The target is the excreted virulence factor EspC (type VII ESX diderm) from Actinomycetes.

Target sequence: MKELTVITDSLRDEAHKWLTLSDRVAAIKTATEQLTLDASAFFVGDCTTAVHAKAYRDFHSFMVTIFTGAVTEFEQVGGALRHIADEYDRADEVISLDLNKIYSA

Starting nanobody, numbered sequentially along the chain: QVQLVESGGGLVQVGGSLRLSCVVSGSDFSLSIVGWYRQAPGKRREMVADIRANGATNYAGSVKGRFTISRDNAKKTSYLQMNNVKPEDTGVYYCRLFDWDAYWGQGTQVTVSS

Co-folded model of the target and the binder:
């Protein structure tokens, strides 16, 4: 009873850490999406402007992809842990009712 | 230093409504998860509801449809709207903030009378 409650609280706390991390990475992803640069930001007085702009766009797209994946993975881990904690809470309630029934009868 | 202050508790009649508030200071409230827990005498503390930074909510089955959690990031405040209260809702209600660490408020008593 007491040990099951501690396990459930620990799982819920861990779930919330993962979900918080997901939400924070989602904010970073959004900020990254706002950091677009046009070709004029890469003017160096020669023909390399288009090459630098393309390299930045490729890297920017890659970073957005990585952050999107992290948001999803952290969400999935946190969601799974929360589901397990919820299942333990439900099971503990059933066990407590059975014990009360036994001792009351 | 993170501080959580609950308010709005008190006596309410069965079927009535009550709104609890939790004011948070000393944290980045807008990126944290806020939860409400309750503890009746002789029972374990149980989750009632939580709300993520993105606004997604989660409720215990026993309060779903009757309670509504919300947050106001500008005021660093979470609310728990309790409608159609029942005697089993009696207990001390705690606000909990989930950042990298978890923090508890001091609790506010809710008593449902018939």
């Amino acid at each position: 009873m007491k040990e099951l409650t501690v396990i459930t609280d620990s799982l819920r706390d861990e779930a919330h850490k993962w979900l918080t991390l997901s939400d924070r990475v989602a904010a970073i992803k959004t900020a990254t999406e706002q950091l677009t640069l046009d070709a004029s930001a890469f003017f160096v007085g020669d023909c390399t402007t288009a090459v630098h702009a393309k390299a930045y766009r490729d890297f920017h797209s890659f970073m957005v992809t990585i952050f999107t994946g992290a948001v999803t993975e952290f969400e999935q881990v946190g969601g799974a842990l929360r589901h397990i904690a919820d299942e333990y809470d439900r099971a503990d309630e059933v066990i407590s009712l059975d014990l009360n029934k036994i001792y009351s009868a | 230093q993170v501080q959580l202050v609950e308010s709005g508790g008190g006596l309410v009649q069965v079927g009535g409504s009550l709104r609890l508030s939790c004011v948070v200071s000393g944290s980045d409230f807008s990126l944290s998860i806020v939860g409400w827990y309750r503890q009746a005498p002789g029972k374990r503390r149980e989750m009632v509801a939580d709300i993520r930074a993105n606004g997604a909510t989660n409720y215990a089955g026993s309060v779903k449809g009757r309670f509504t959690i919300s947050r106001d990031n500008a005021k660093k405040t979470s609310y728990l709207q309790m409608n159609n209260v029942k005697p089993e809702d009696t207990g001390v209600y705690y606000c909990r903030l989930f950042d990298w660490d978890a923090y508890w408020g001091q609790g506010t008593q809710v008593t449902v009378s018939s």

All structures and binding effects described here are computed predictions, not experimental results.

## Mutant 1

In the binder's CDR2, Asp50 hydrogen-bonds to target His16 and forms a salt bridge with Arg82, while Ala53 rests against target Asp23. How does Asp50→Glu with Ala53→Asn compare with the starting design in predicted affinity?

It falls short, so the starting design remains the parent. Both positions keep their partners, and binder Phe98 and Trp100 even gain contact with target Lys17, so the contacts do not explain the drop.

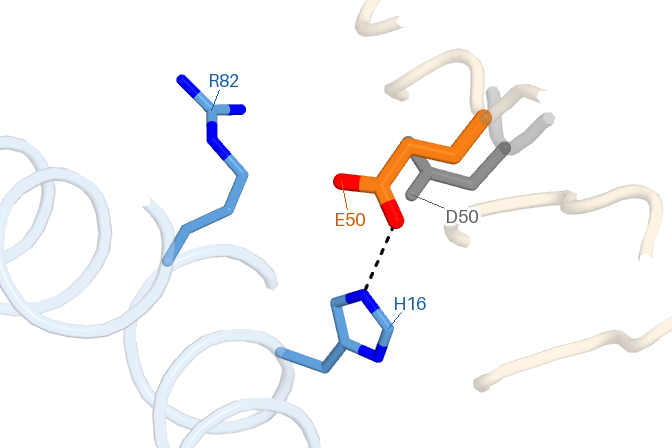
Asp50→Glu beside His16 and Arg82, with the old side chain gray, the new one orange and target residues blue. The close-ups each come from a single predicted structure, whose polar contacts are dashed; the text follows the consensus of the predictions, so the two can differ.

## Mutant 2

Ile33 in CDR1 packs against target His16 and Leu19, and Arg96 in CDR3 pairs with target Asp13. Is Ile33→Leu with Arg96→Lys predicted to bind less well than the parent?

No, it binds better in the model and becomes the parent. Leu33 touches only His16, Lys96 keeps the salt bridge, and binder Asn54 now meets target Asp23. These conservative changes may ease the fit, but neither can be credited alone.

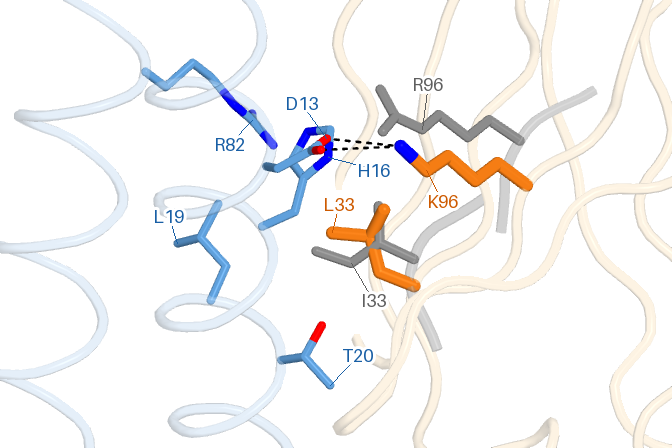
Ile33→Leu and Arg96→Lys near target Asp13, His16 and Leu19.

## Mutant 3

Arg52 in CDR2 lies against target Leu19 and forms salt bridges with Asp23 and Glu75. The backbone of Ala53 hydrogen-bonds to that same Asp23. Should Arg52→Tyr with Ala53→Asn bind less or more avidly than the parent?

Far less avidly, by prediction, and no reliable bound arrangement emerges. Tyrosine cannot supply a positive charge to the two acids, which is a likely cause, though Asn53 may contribute.

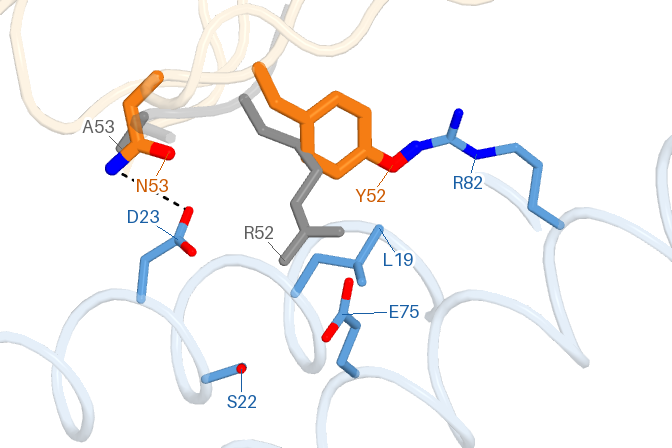
Arg52→Tyr and Ala53→Asn with target Leu19, Asp23 and Glu75.

## Mutant 4

Leu31 in CDR1 leans on target Arg24, and Ala53 sits against target Asp23. How do Leu31→Asp and Ala53→Arg together compare with the parent?

Predicted affinity is lower. Although both new charges look complementary, neither forms a salt bridge. Asp31 only grazes Thr20 and Arg24, and Arg53 touches Asp23 without the backbone hydrogen bond. Binder Asp50 and Asn54 also lose interactions, suggesting that CDR2 sits less snugly.

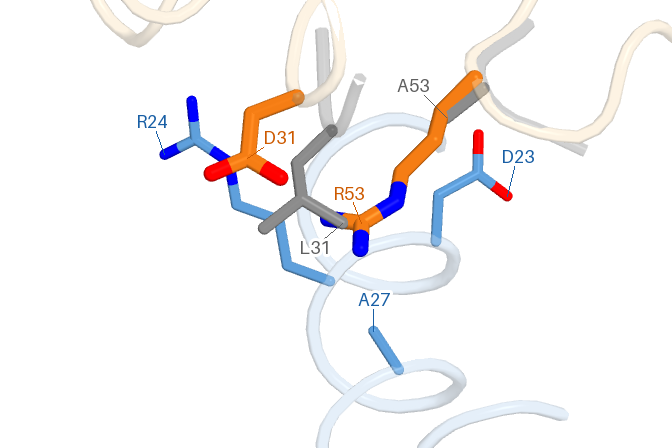
Leu31→Asp and Ala53→Arg near target Asp23 and Arg24.

## Mutant 5

Ser32 in CDR1 just brushes target Arg24, and Lys96 pairs with target Asp13. Does Ser32→Trp with Lys96→Arg weaken predicted binding?

Yes, and the parent stays. Trp32 settles on Thr20 and Arg96 keeps the salt bridge, but framework Met47 loses contact with target Arg12. The bulky indole may shift the binder, though its effect is not isolated.

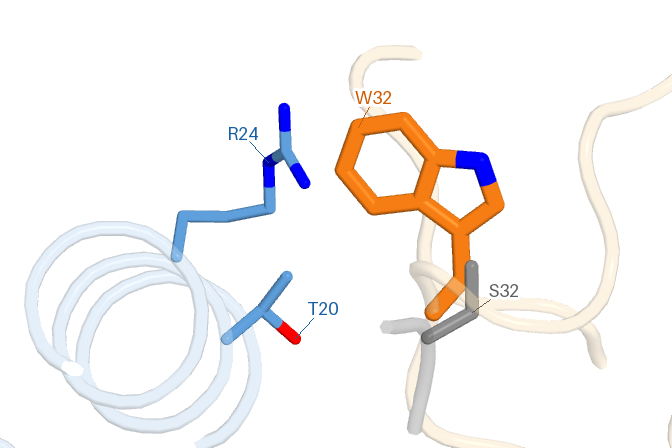
Ser32→Trp beside target Thr20 and Arg24.

## Mutant 6

Leu31 packs against target Arg24, and Asn58 in CDR2 against target Arg82. With Leu31→Phe and Asn58→Arg, is the expected binding less or more avid?

Less avid in the model. Phe31 adds contact with Ala27, and Arg58 forms a salt bridge with Asp86. However, Arg58 also lies near target Arg12 and Arg82, and repulsion may explain why binder Met47 leaves Arg12 and Asp50 loses its hydrogen bond to His16.

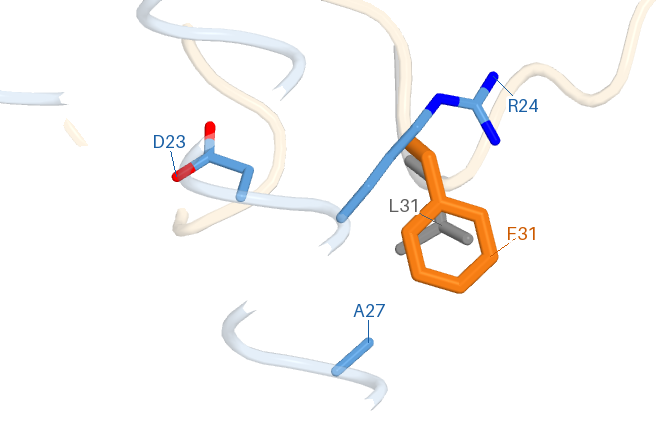
Leu31→Phe near target Arg24 and Ala27.

## Mutant 7

Ala53 contacts target Asp23, and Phe98 in CDR3 covers target Asp13 and His16. Where does Ala53→Ile with Phe98→Tyr stand against the parent?

Its predicted affinity is about the same, and the parent is kept. Ile53 preserves the backbone hydrogen bond, Tyr98 adds hydrogen bonds to Asp13 and His16, and binder Leu31 trades packing on target Arg24 for a backbone bond. The new bonds may merely replace ones made with water.

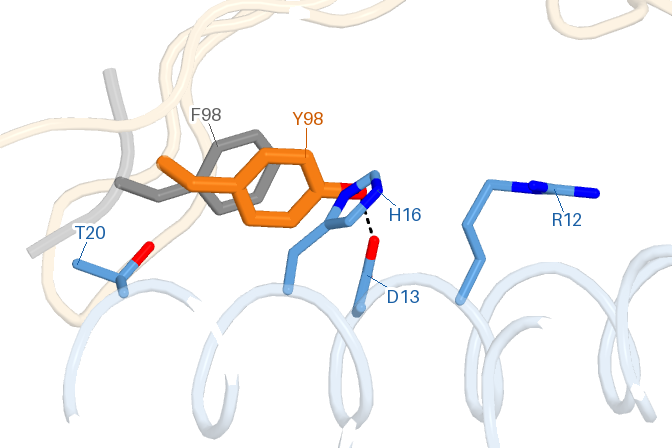
Phe98→Tyr beside target Asp13 and His16.

## Mutant 8

Leu31 presses on target Arg24, which Ser32 only skims. Is Leu31→Glu with Ser32→Glu expected to bind less well than the parent?

Yes, the prediction is weaker, even though both glutamates form salt bridges with Arg24 and binder Asn54 gains a hydrogen bond to target Asp23. Surface ion pairs often barely repay the cost of shedding water, so leucine against the arginine's hydrocarbon stem may be worth more.

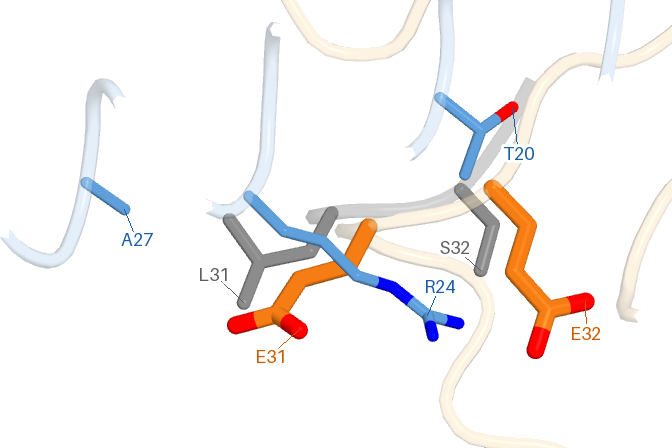
Leu31→Glu and Ser32→Glu around target Arg24.

## Mutant 9

Leu33 touches target His16, and Asn58 touches target Arg82. Should Leu33→Phe with Asn58→Arg bind less or more avidly?

Far less avidly, according to the model. Phe33 reaches Leu19 as well as His16, while Arg58 again finds Asp86 at the price of approaching two target arginines. Binder Met47, Asp50 and Asn54 all lose interactions. Crowding by the ring may compound the repulsion suspected in mutant 6.

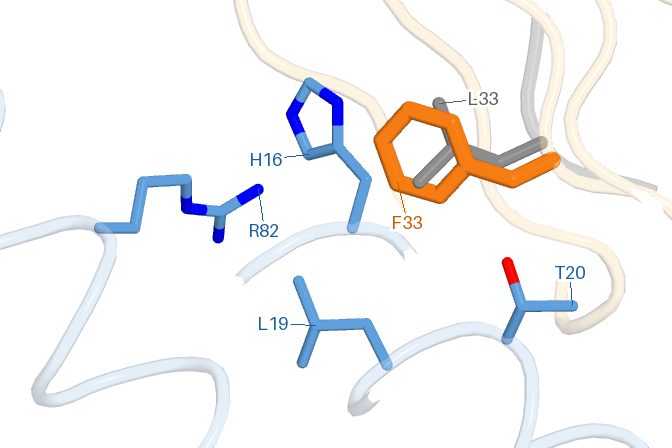
Leu33→Phe near target His16 and Leu19.

## Mutant 10

Arg52 bridges target Asp23 and Glu75, and Lys96 pairs with target Asp13. How does the Arg52→Asn, Lys96→Tyr mutant compare with the parent?

It falls far short in predicted affinity, with no trustworthy docked structure. The mutations remove the binder's charged partners for three target acids, a plausible cause, though their shares cannot be separated.

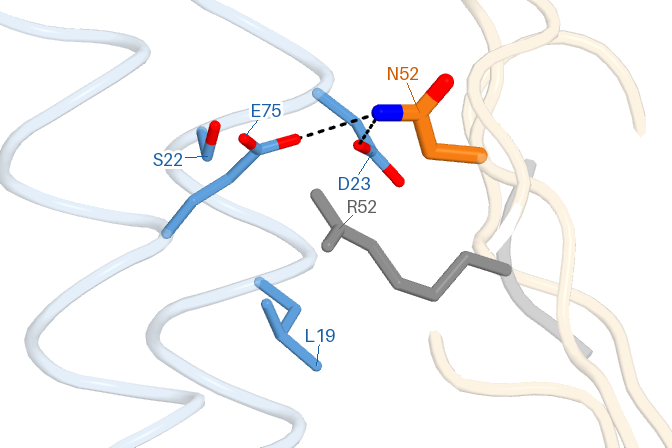
Arg52→Asn with target Leu19, Asp23 and Glu75.

## Mutant 11

Asn58 rests on target Arg82, and Lys96 forms a salt bridge with target Asp13. Does Asn58→His with Lys96→Arg bind less well in the model?

No, it is predicted to bind better, and both mutations carry forward. His58 keeps Arg82 and hydrogen-bonds to Asp86, Arg96 holds Asp13, and binder Trp100 gains contact with target Arg24. Mostly neutral histidine probably reaches the acid without repelling nearby arginines, although Arg96 may share the credit.

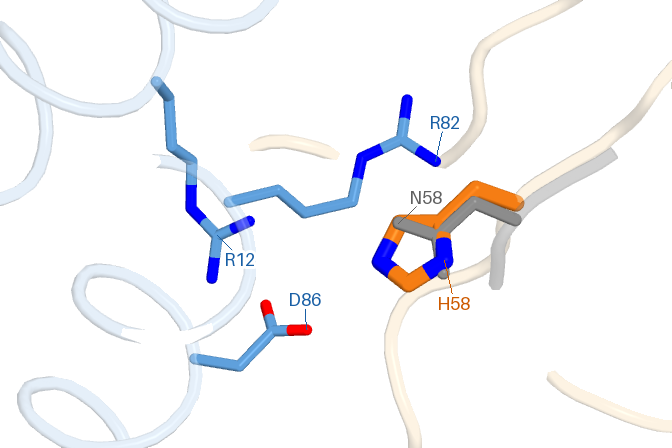
Asn58→His among target Arg12, Arg82 and Asp86.

## Mutant 12

In this parent, Ser32 hydrogen-bonds to target Arg24, and Arg52 still holds target Asp23 and Glu75. Is Ser32→Lys with Arg52→Phe expected to bind less or more avidly?

Much less avidly, and the model cannot place it with confidence. Lys32 could repel Arg24, but every replacement of Arg52 has ended this way, which points to the lost salt bridges.

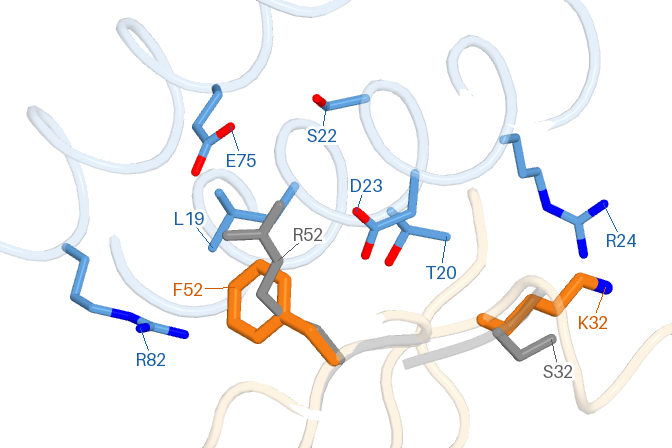
Ser32→Lys and Arg52→Phe, overlaid on the parent's pose, near target Asp23, Arg24 and Glu75.

## Mutant 13

Leu31 and Ser32 both meet target Arg24, through packing and a hydrogen bond respectively. How does Leu31→Glu with Ser32→Asn compare with the parent?

Its computed affinity is lower. Glu31 forms a salt bridge with Arg24, Asn32 keeps the hydrogen bond, and binder Asn54 bonds to target Asp23. As in mutant 8, extra polar contacts seem not to make up for losing the leucine.

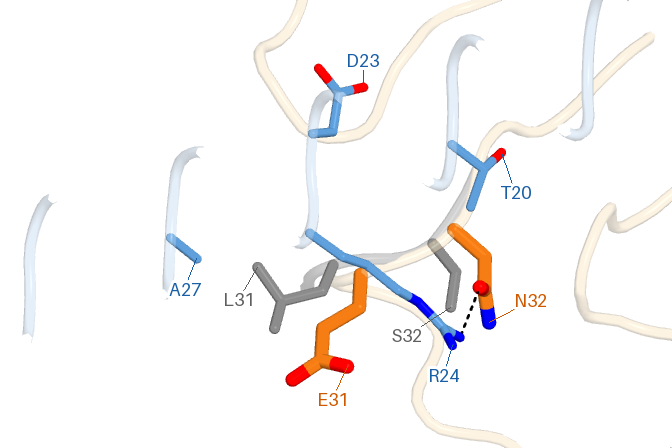
Leu31→Glu and Ser32→Asn beside target Arg24.

## Mutant 14

In CDR3, Phe98 lies against target Asp13, His16 and Lys17, while Ala102 makes no lasting contact. Is Phe98→Val with Ala102→Phe predicted to bind less well?

No, it binds better in the model and becomes the parent. Val98 keeps His16, Phe102 takes over Asp13 and Lys17, and binder Arg96 gains a hydrogen bond to His16. The smaller valine may make room for the relocated ring, so the two could work as a pair.

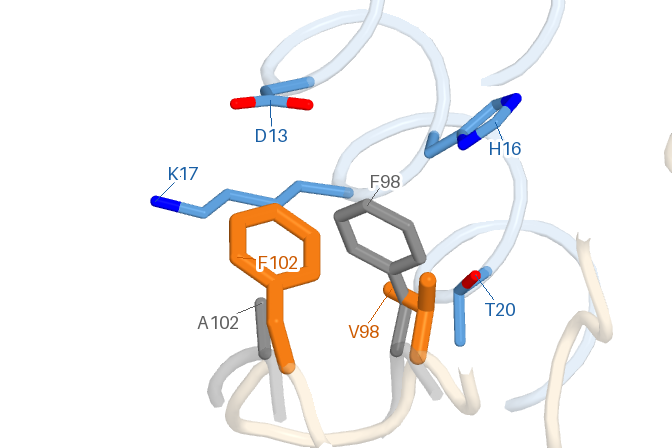
Phe98→Val and Ala102→Phe near target Asp13, His16 and Lys17.

## Mutant 15

Asp50 engages target His16 and Arg82, and Asn54 in CDR2 touches target Asp23. Should Asp50→Thr with Asn54→His bind less or more avidly?

About equally avidly, by prediction, so the parent stays. Thr50 gives up the salt bridge and hardly reaches His16, while His54 hydrogen-bonds to Asp23. Either the gain offsets the loss, or Asp50 matters less than its contacts suggest.

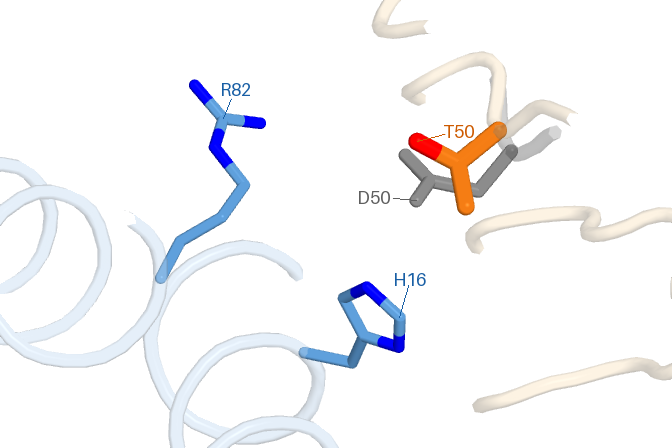
Asp50→Thr beside target His16 and Arg82.

## Mutant 16

Leu31 lies on target Arg24, and His58 contacts target Arg82 and Asp86. How does Leu31→Phe with His58→Met measure up to the parent?

It falls short in predicted affinity. Phe31 again reaches Ala27, and Met58 stays against Arg82 but lacks the hydrogen bond to Asp86. That loss is a plausible cause, although Phe31 appears in weaker mutant 6 too.

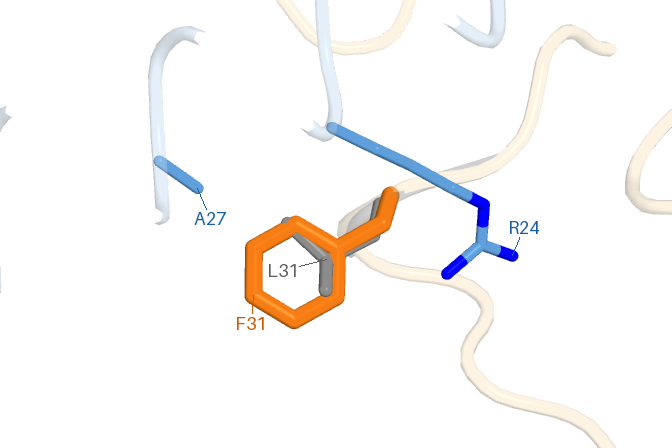
Leu31→Phe against target Arg24 and Ala27.

## Mutant 17

Asp50 pairs with target Arg82, Arg96 pairs with target Asp13, and both hydrogen-bond to target His16. Is Asp50→Phe with Arg96→Tyr expected to bind less well?

Yes, far less well in the model. Phe50 packs against His16, Leu19 and Arg82, and Tyr96 against His16, but both salt bridges and both hydrogen bonds vanish. Despite a few new contacts elsewhere, binder Met47 and His58 lose their partners. Two large rings probably crowd a site that favors polar groups.

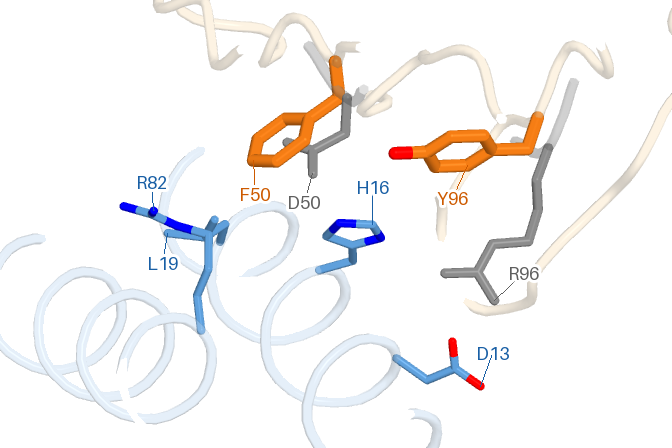
Asp50→Phe and Arg96→Tyr among target Asp13, His16, Leu19 and Arg82.

## What the predictions favor

The best design is mutant 14, which differs from the start by Ile33→Leu, Asn58→His, Phe98→Val and Ala102→Phe. It is predicted to bind far better than the starting design, with moderate confidence in the modelled interface.

Final sequence: QVQLVESGGGLVQVGGSLRLSCVVSGSDFSLSLVGWYRQAPGKRREMVADIRANGATHYAGSVKGRFTISRDNAKKTSYLQMNNVKPEDTGVYYCRLVDWDFYWGQGTQVTVSS

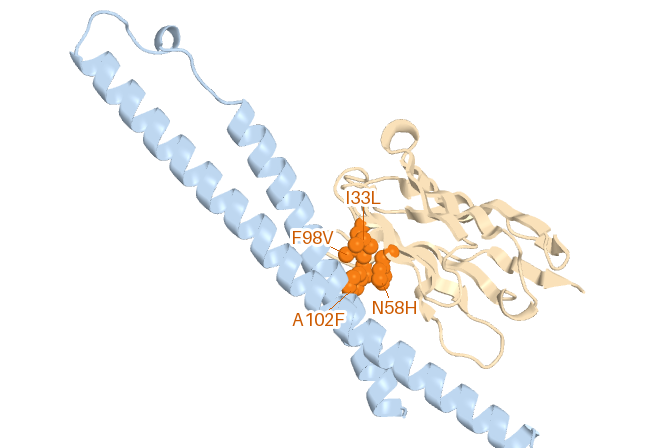
The final complex, with the target pale blue, the binder pale orange and side chains that differ from the start as orange spheres.

The predictions favor positive binder side chains facing the target's acids: arginine at 52 for Asp23 and Glu75, and arginine or lysine at 96 for Asp13. At 58 they favor histidine, which bonds to target Asp86 while resting on Arg82. Binder Asp50 suits target His16 and Arg82, though threonine is tolerated alongside His54.

Around these polar contacts, moderate nonpolar side chains do best in the models: binder Leu31 on target Arg24, Leu33 and Val98 on His16, and the ring of Phe102 on Asp13 and Lys17. Ser32 is best left small, and position 53 accepts alanine or isoleucine with its backbone bond to target Asp23 intact.

Because every mutation comes paired with another, single effects remain inferences. Still, the predictions argue against replacing Arg52, putting arginine at 58, placing acids at 31, or adding aromatic bulk at 31 to 33, 50 or 96. An extra salt bridge or hydrogen bond does not by itself improve predicted binding to this target.